User: The target is 2-amino-4-hydroxy-6-hydroxymethyldihydropteridine diphosphokinase (HPPK), a bacterial enzyme of folate biosynthesis. The binder is a 73-residue minibinder.
Target sequence: MTRPVALALGSNQGARARALAAARREIARRLGEPVAVSRLYETDPLGGPPGQGRYLNQVVLLESAAPPEALLAAALAVEAGLGRARGERWGPRTIDIDLLLCGGEEREGAALSLPHPRLHERAFVLAPLAEVLPEWRHPRLGRTARDLLAACDRRGVRVWNGGRSPGGDGAGQRE
Starting binder sequence: RRAELERLLTPEDREALRTFRERYGDLDGPSIFAAAVGLIAFDRAAEQGLPPPQPPADLTPDELAEEYIRLLR

A model of the two together, with the target as the first chain:
């Protein structure tokens, strides 16, 4: 039986939007065409090491019957492949891909926890997730993605506008 | 099936597993082992220009690991 599967994509270095687009293409090749893709969200670099760039975040929604271990394996292979294209196959990642949920499934483990253990605390995850799957109910918390987002502190998270200044004559920028 | 996997690994695969272990710890559990072997199978298919492994439905972690090991032979 297929069920909804959500993957969170993030990038904070280099051409962030291009990295996310490449990741989406590689996800589609390995796991099937997404049924929905959220807008890009930009997140301020709060609480991280100094000099961190702003994250771009996005959620990809699939319908899949694949076991969570296969979903994780494919996601990690996408991360590694994008590093290889830059000549940094096993070096620092240019993109992070996290498995957020597989329907209502619960798993607890070091490498594979479902739902993702901090999904409900992270506006940069909840905002794009609630956009594509607002009625998904967290199996442990009993609340929908929409309700979790409403309860979450959203400061520093916004829809990304391509780097353009609001209302200005600046051209859209790609990173 | 760990011993069979060791015979199938290239030096590059061993590097991938080392990086995986740094991120996720030891490969003692069946789920984490299946994910690690799956990573290698997906990566090899990409390197060889082959179609990616199909994500099989309804397999236990042990069955999934065996499927991925078969692809590495």
């Amino acid at each position: 039986m297929t069920r909804p599967v959500a993957l969170a994509l993030g990038s904070n270095q280099g051409a962030r939007a291009r990295a996310l687009a490449a990741a989406r293409r590689e996800i589609a090749r390995r796991l099937g065409e997404p049924v929905a893709v959220s807008r890009l969200y930009e997140t301020d670099p709060l609480g991280g090491p100094p000099g961190q760039g702003r994250y771009l975040n996005q959620v990809v929604l699939l319908e899949s019957a694949a076991p969570p271990e296969a979903l994780l394996a494919a996601a990690l292979a996408v991360e590694a492949g994008l590093g290889r294209a830059r000549g940094e196959r096993w070096g620092p990642r240019t993109i992070d891909i996290d498995l957020l949920l597989c329907g209502g499934e619960e798993r607890e483990g070091a490498a594979l926890s479902l739902p993702h253990p901090r999904l409900h605390e992270r506006a940069f995850v909840l905002a794009p997730l609630a956009e594509v799957l607002p009625e998904w109910r967290h199996p442990r918390l009993g609340r929908t993605a929409r309700d979790l987002l409403a309860a979450c502190d959203r400061r520093g998270v916004r829809v990304w506008n391509g780097g353009r200044s609001p209302g200005g004559d600046g051209a859209g920028q790609r990173e | 099936r760990r011993a069979e996997l060791e015979r199938l690994l290239t030096p590059e695969d061993r590097e991938a597993l080392r990086t995986f272990r740094e991120r996720y710890g030891d490969l003692d559990g069946p789920s984490i082992f299946a994910a690690a072997v799956g990573l290698i199978a997906f990566d090899r298919a990409a390197e060889q220009g082959l179609p990616p492994p199909q994500p099989p439905a309804d397999l236990t972690p042990d069955e999934l690991a065996e499927e991925y090991i078969r692809l590495l032979r």
What does the site on the target look like?

Expert: It mixes greasy and charged patches. Target helices supply Leu72, Ala73, Leu76 and Ala77, with Glu69 and Glu79 as acids and Arg30 and Arg84 as bases. Target loops add Pro67, Arg89, Trp90, Arg93 and Ala111. The starting binder covers this with three helices and a loop. Every structure and every binding outcome discussed here is computed; none has been measured.

User: Round one combines R23W and A34V. Arg23, on binder helix 2, forms a salt bridge with target Glu79 but sits near the like-charged Arg93. Ala34, on helix 3, touches Glu69. What happens?

Expert: Predicted affinity falls sharply, so the template stays as it is. Trp23 lies against Leu76, Ala80, Trp90 and Arg93, and its side chain hydrogen-bonds to the backbone of Gly91, but the salt bridge to Glu79 is gone. Val34 still touches Glu69. A likely reason is the swap of a basic side chain for a largely hydrophobic one beside an acid, though the two mutations can't be separated.

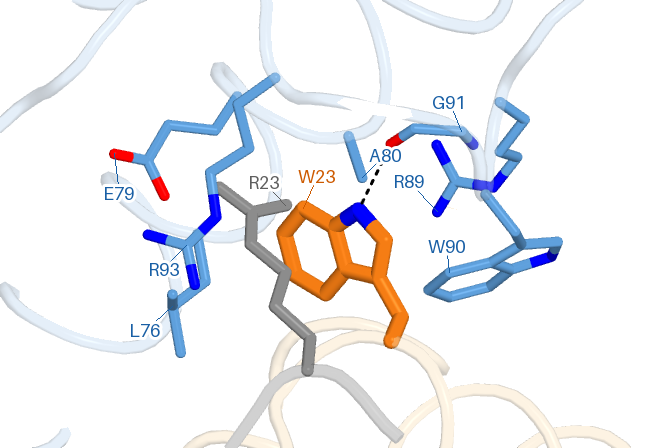
R23W, with the old binder side chain in gray, the new one in orange and target residues including Glu79, Trp90 and Arg93 in blue. Only one of the repeated predictions is pictured each time, with dashes for its possible hydrogen bonds; the text follows the consensus of the predictions, so the two can differ.

User: Round two is Y24W with F42M. Tyr24, on helix 2, meets target Leu76 and Ala111; Phe42, on helix 3, covers Arg30, Ala73, Ala74 and Ala77. How does the pair do?

Expert: It is far inferior by the score, and the template is unchanged. The model doesn't settle on a reliable placement for this variant, so there are no new contacts to interpret. Trp24 is bulkier than tyrosine and Met42 gives up an aromatic ring; either change could be responsible.

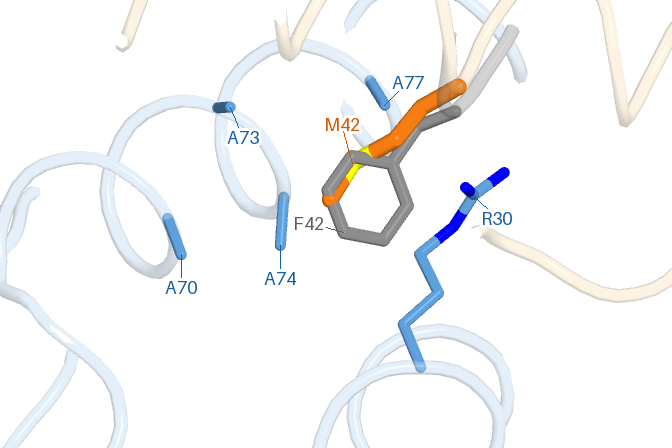
F42M on binder helix 3, near target Arg30, Ala73, Ala74 and Ala77.

User: Next, E47G and P61S. Glu47, on helix 3, pairs with target Arg84 and Arg89, while Pro61, on helix 4, only grazes Glu69. What is the effect?

Expert: The predicted effect is strongly negative, and the template holds. Gly47 has no side chain to reach either arginine, so both salt bridges vanish. Ser61 gains a hydrogen bond to Glu69, which evidently doesn't make up the difference. The lost negative charge opposite two arginines is the likeliest cause.

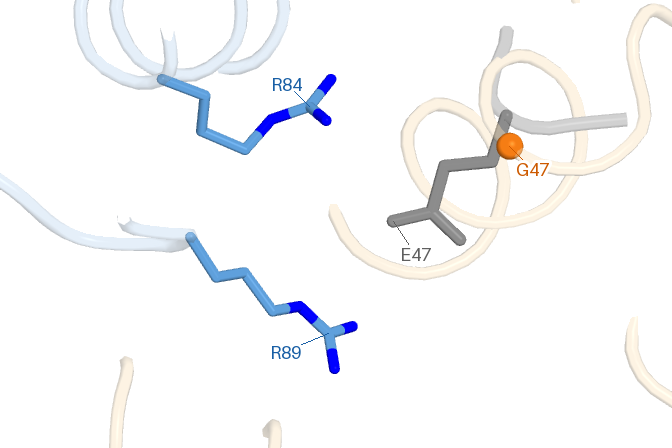
E47G on binder helix 3, facing target Arg84 and Arg89.

User: Round four has D43E and L64F. Asp43, on helix 3, also forms salt bridges with target Arg84 and Arg89; Leu64, on helix 4, sits against Pro67, Glu69 and Ala70. Does the template change?

Expert: No, this is a large predicted loss. Once more the modelled complex is too uncertain to read contacts from. Glu43 keeps the negative charge on a longer side chain, and Phe64 is bulkier than leucine, so a problem of size is possible at either position.

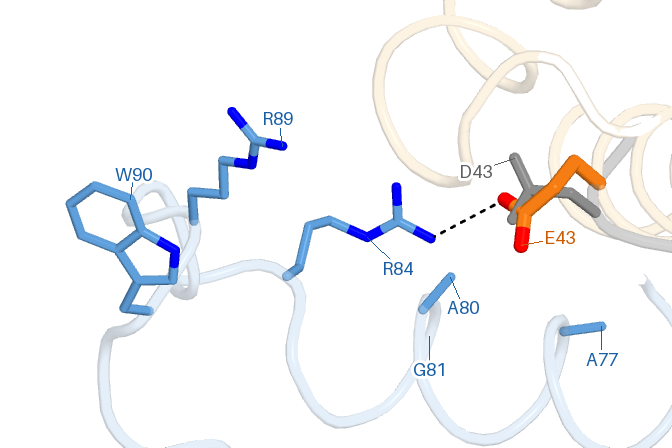
D43E on binder helix 3, with target Arg84, Arg89 and Trp90 among the residues drawn.

User: Then R23M, this time with L59W. Leu59 is a loop residue at the edge of target Pro67. What follows?

Expert: Predicted affinity drops a long way, and the template survives. Met23 loses the salt bridge to Glu79 and merely brushes Arg93. Trp59 remains as marginal at Pro67 as leucine was. The loss of a basic side chain next to Glu79 is again a plausible reason, with the same caution about paired mutations.

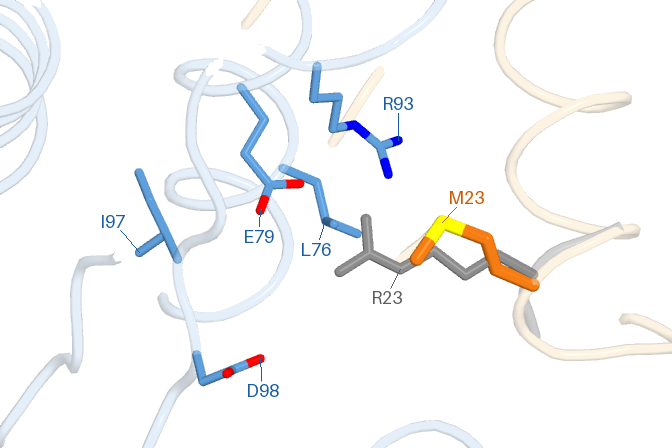
R23M on binder helix 2, near target Glu79 and Arg93.

User: Round six is E12Y plus A34R. Glu12, on helix 2, forms a salt bridge with target Arg89, and Ala34 touches Glu69. How does it score?

Expert: Far below the template, which is kept. The binder shifts on the target. Tyr12 now meets Gly81 and Arg84 rather than Arg89, while Arg34 forms a salt bridge with Glu69. Ala16 loses Trp90 and Tyr24 loses Leu76. One possible cost is that Arg34 also comes close to Arg107, which carries the same charge.

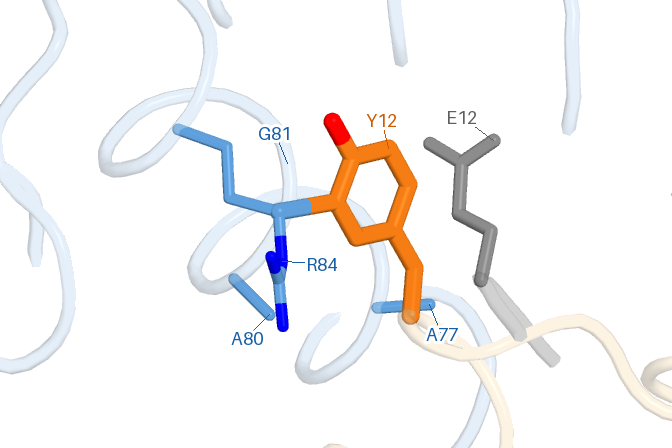
E12Y on binder helix 2, near target Ala77, Ala80, Gly81 and Arg84.

User: Now L27Q and A35I. Leu27, in a loop, has no lasting contact with the target; Ala35, on helix 3, touches Leu72. What is the result?

Expert: Predicted affinity rises, and this variant becomes the template. Ile35 extends over Glu69, Leu72 and Ala73, while Gln27 lightly meets Ala110. The pair does this despite losing the Glu12 salt bridge to Arg89 and the contacts of Glu15 and Ala16 with Trp90. The larger hydrophobic side chain at 35 probably helps by covering more of the greasy surface.

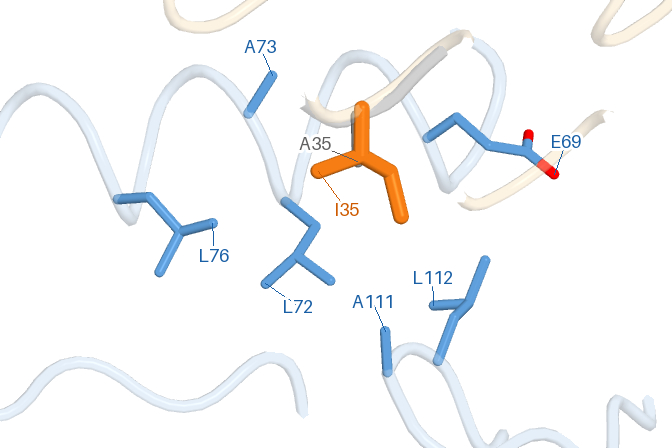
A35I on binder helix 3, near target Glu69, Leu72 and Ala73.

User: Round eight tries Q27L, which restores the original leucine, together with I35F, which puts an aromatic ring over Leu72. What then?

Expert: A large predicted loss, so the template keeps Gln27 and Ile35. No trustworthy arrangement emerges from the model, and the contacts therefore can't explain the fall. Phe35 may simply be too big for the space isoleucine fills, but Leu27 changed alongside it.

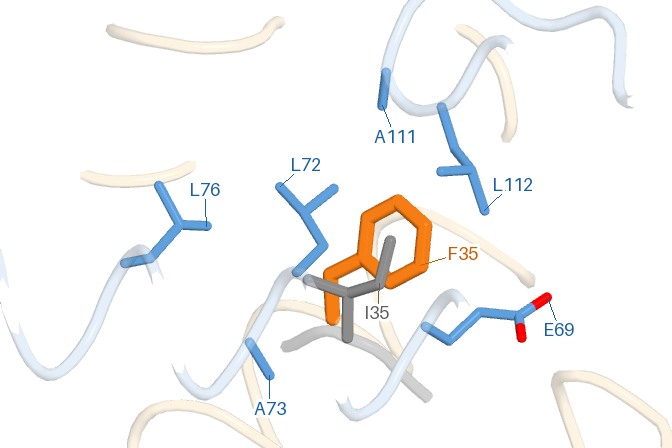
I35F on binder helix 3, near target Glu69, Leu72, Ala73 and Ala111.

User: Next come A57P and Y68F. Ala57, in a loop, rests on target Ala65, and Tyr68, on helix 4, just reaches Ala70. Which way does it go?

Expert: Upward: the pair is superior by the score and becomes the new template. Pro57 keeps the contact with Ala65, and Phe68 now sits firmly against Ala70. A few contacts loosen elsewhere, including Ile35 with Ala73 and Phe42 with Ala77. Phe68 lacks tyrosine's polar hydroxyl, which may suit the nonpolar alanine, but the gain belongs to the pair.

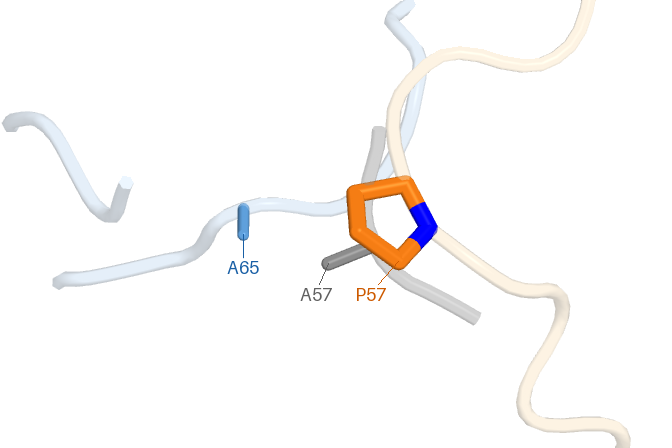
A57P in the binder loop, beside target Ala65.

User: Round ten is R23Y with I35E. In this template, the Arg23 side chain hydrogen-bonds to the backbone of target Trp90, and Ile35 covers Glu69 and Leu72. What is the effect?

Expert: Heavily negative, by prediction, and the template remains. Tyr23 lies against Trp90 but no longer makes that hydrogen bond. Glu35 touches the same two residues as isoleucine did, so the contact pattern hides the change in chemistry: an acid now sits beside the acid Glu69 and the greasy Leu72. That is a reasonable suspect.

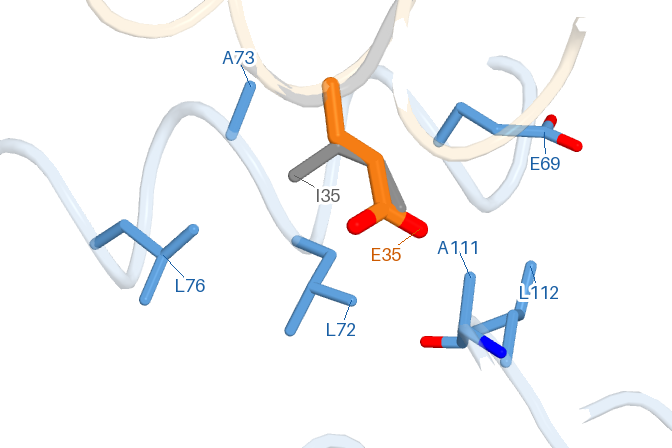
I35E on binder helix 3, near target Glu69 and Leu72.

User: Then L39I and L64Y. Leu39, on helix 3, meets target Leu76, Ala77 and Trp90; Leu64 still covers Pro67, Glu69 and Ala70. How does this compare?

Expert: It is much inferior by the score, leaving the template in place. Ile39 keeps all its contacts and adds Ala73, so position 39 offers no obvious explanation. Tyr64 loses Pro67, and Phe68 loses Ala70. The bulkier, more polar Tyr64 may fit less well on this patch.

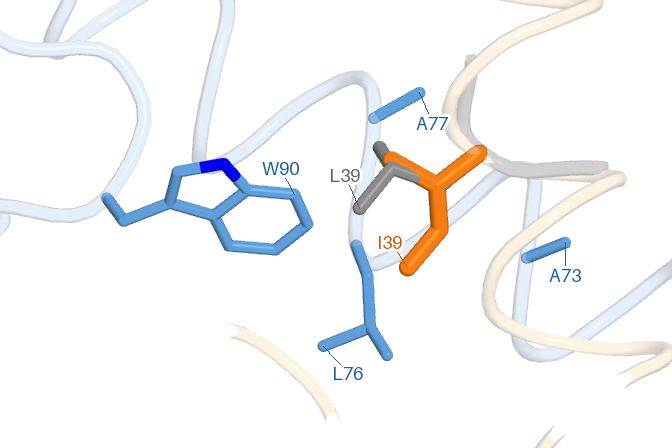
L39I on binder helix 3, near target Ala73, Leu76, Ala77 and Trp90.

User: Round twelve joins I32F to L39A. Ile32, on helix 3, touches target Ala111, and the second mutation trims Leu39 to a methyl group. Does that pay?

Expert: Yes, there is a predicted gain, and the template moves on to this variant. Phe32 keeps Ala111. Ala39 gives up Leu76 and Ala77 but holds Trp90 and adds Ala73. Meanwhile Phe20 now meets both Leu76 and Trp90, and the backbone of Ala16 hydrogen-bonds to Trp90. The smaller Ala39 may leave room for Phe20, although Phe32 arrived at the same time.

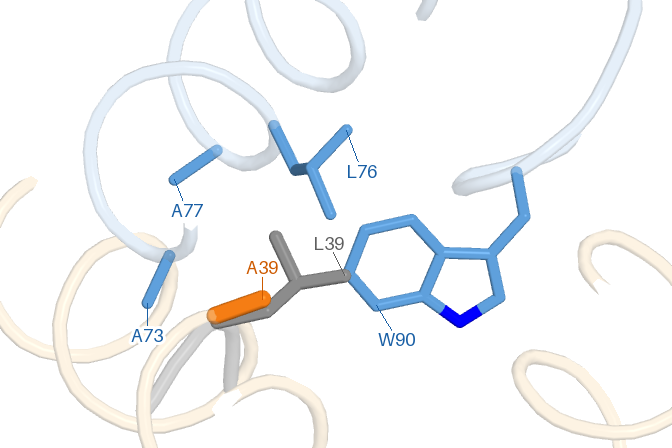
L39A on binder helix 3, near target Ala73, Leu76, Ala77 and Trp90.

User: Now F20I and R23H, neighbors on helix 2. Phe20 contacts target Leu76 and Trp90, and Arg23 contacts Trp90 and hydrogen-bonds to its backbone. What changes?

Expert: Predicted affinity is practically level, so the template is retained. Ile20 keeps Trp90 but loses Leu76. His23 moves to Gly91 and gives up the hydrogen bond. Both replacements keep the broad character of the originals, one hydrophobic and one basic, which may be why so little is lost.

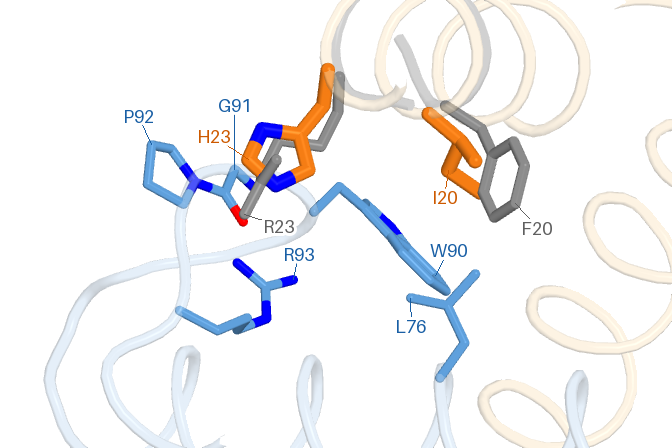
F20I and R23H on binder helix 2, near target Leu76, Trp90 and Gly91.

User: Round fourteen is I35L and L64E. Ile35 now covers target Glu69, Leu72 and Ala111, and Leu64 holds its usual patch. What is predicted?

Expert: A steep loss, with the template untouched. The complex can't be modelled with confidence, so the contacts give no direct reason. Glu64 would place a negative charge in a patch that includes Glu69, a likely source of trouble, but the effect of Leu35 isn't isolated.

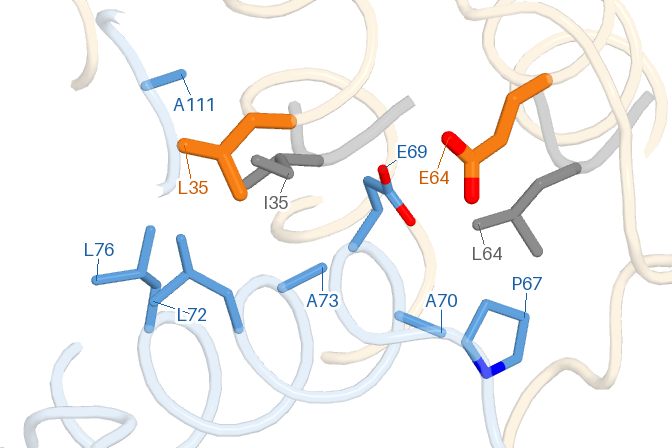
I35L and L64E on binder helices 3 and 4, near target Pro67, Glu69, Ala70 and Leu72.

User: Next, Y24L joins F42M. Tyr24 now touches target Leu76 and Trp90, and Phe42 covers Arg30, Ala73 and Ala74. How does it fare?

Expert: The pair is inferior by the score, clearly though not drastically, and the template stands. Leu24 moves to Ala111, losing Leu76 and Trp90. Met42 keeps the two alanines but loses Arg30. Arg23 regains its salt bridge with Glu79 yet leaves Trp90. The loss of two aromatic rings probably contributes.

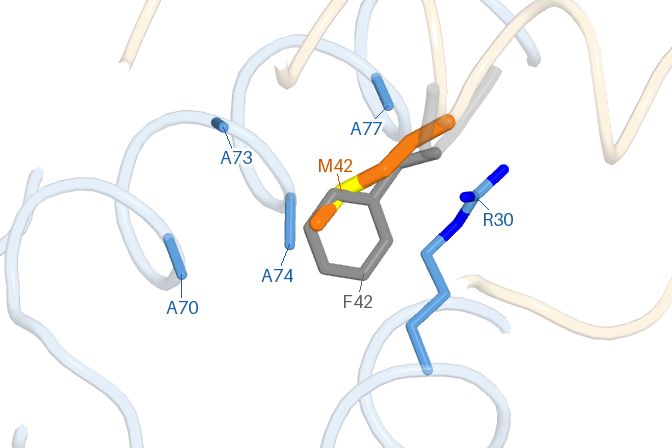
F42M on binder helix 3, near target Arg30, Ala73 and Ala74.

User: Round sixteen has R23K, which keeps the positive charge, and A39V, which adds some bulk where target Ala73 and Trp90 are touched. Better or worse?

Expert: Neither, to any clear degree; the template stays. Lys23 finds no lasting partner on the target. Val39 gains Leu76 and Ala77 but leaves Trp90. The added hydrophobic contact may offset what Lys23 gives up.

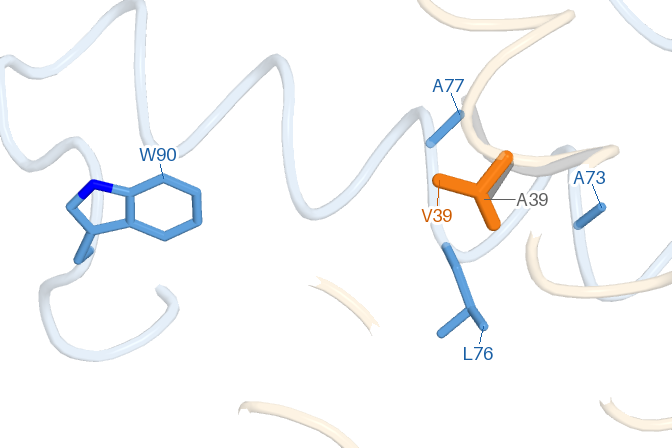
A39V on binder helix 3, near target Ala73, Leu76, Ala77 and Trp90.

User: And D43S with P56N? Asp43 forms salt bridges with target Arg84 and Arg89, and Pro56, in a loop, skims Pro67.

Expert: The predicted effect is close to nil, and the template is kept. Ser43 loses both salt bridges and just reaches Ala77, while Asn56 is as peripheral as proline was. The contacts don't fully explain such a small cost. Binder Arg44 no longer crowds the like-charged Arg89, which may compensate in part.

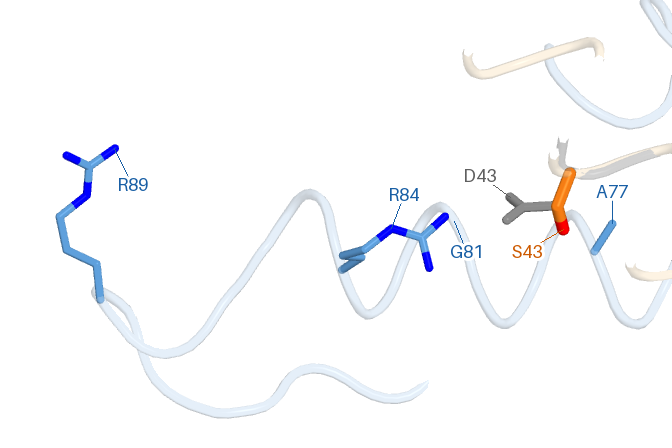
D43S on binder helix 3, near target Ala77, Arg84 and Arg89.

User: Which design is best overall, then?

Expert: The template from round twelve, carrying L27Q, A35I, A57P, Y68F, I32F and L39A. Its predicted gain over the starting design is large, and its modelled interface is confident.
Final binder sequence: RRAELERLLTPEDREALRTFRERYGDQDGPSFFAIAVGAIAFDRAAEQGLPPPQPPPDLTPDELAEEFIRLLR

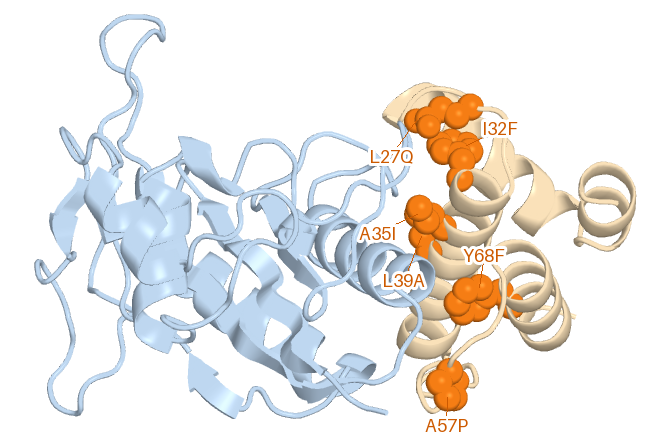
The whole final complex, with the target in pale blue, the binder in pale orange and the side chains that differ from the start as orange spheres.

User: So what does this target want from a binder?

Expert: The predictions favor a greasy core with well-placed charges around it. At 35, isoleucine over Leu72 is favored; phenylalanine, leucine and glutamate all appear in losing pairs. Leu64 suits the Pro67 and Ala70 patch, where phenylalanine, tyrosine and glutamate fare badly, again in pairs. Aromatic Tyr24 and Phe42 look worth keeping, while Phe20 can become isoleucine at little predicted cost.

Position 39 accepts alanine or valine in the later template. Phe32, Pro57 and Phe68 came in with gains, but their separate shares are unknown.

Position 23 seems to want a basic side chain: lysine and histidine roughly hold level, whereas tryptophan, methionine and tyrosine accompany large losses. Glu47 is worth keeping opposite the target's arginines, but Asp43 looks less essential, since serine costs little there.

The patterns to avoid are an acid near Glu69, extra positive charge near Arg107, and oversized side chains in the greasy patches. Since mutations were always paired, these are leanings to test one at a time.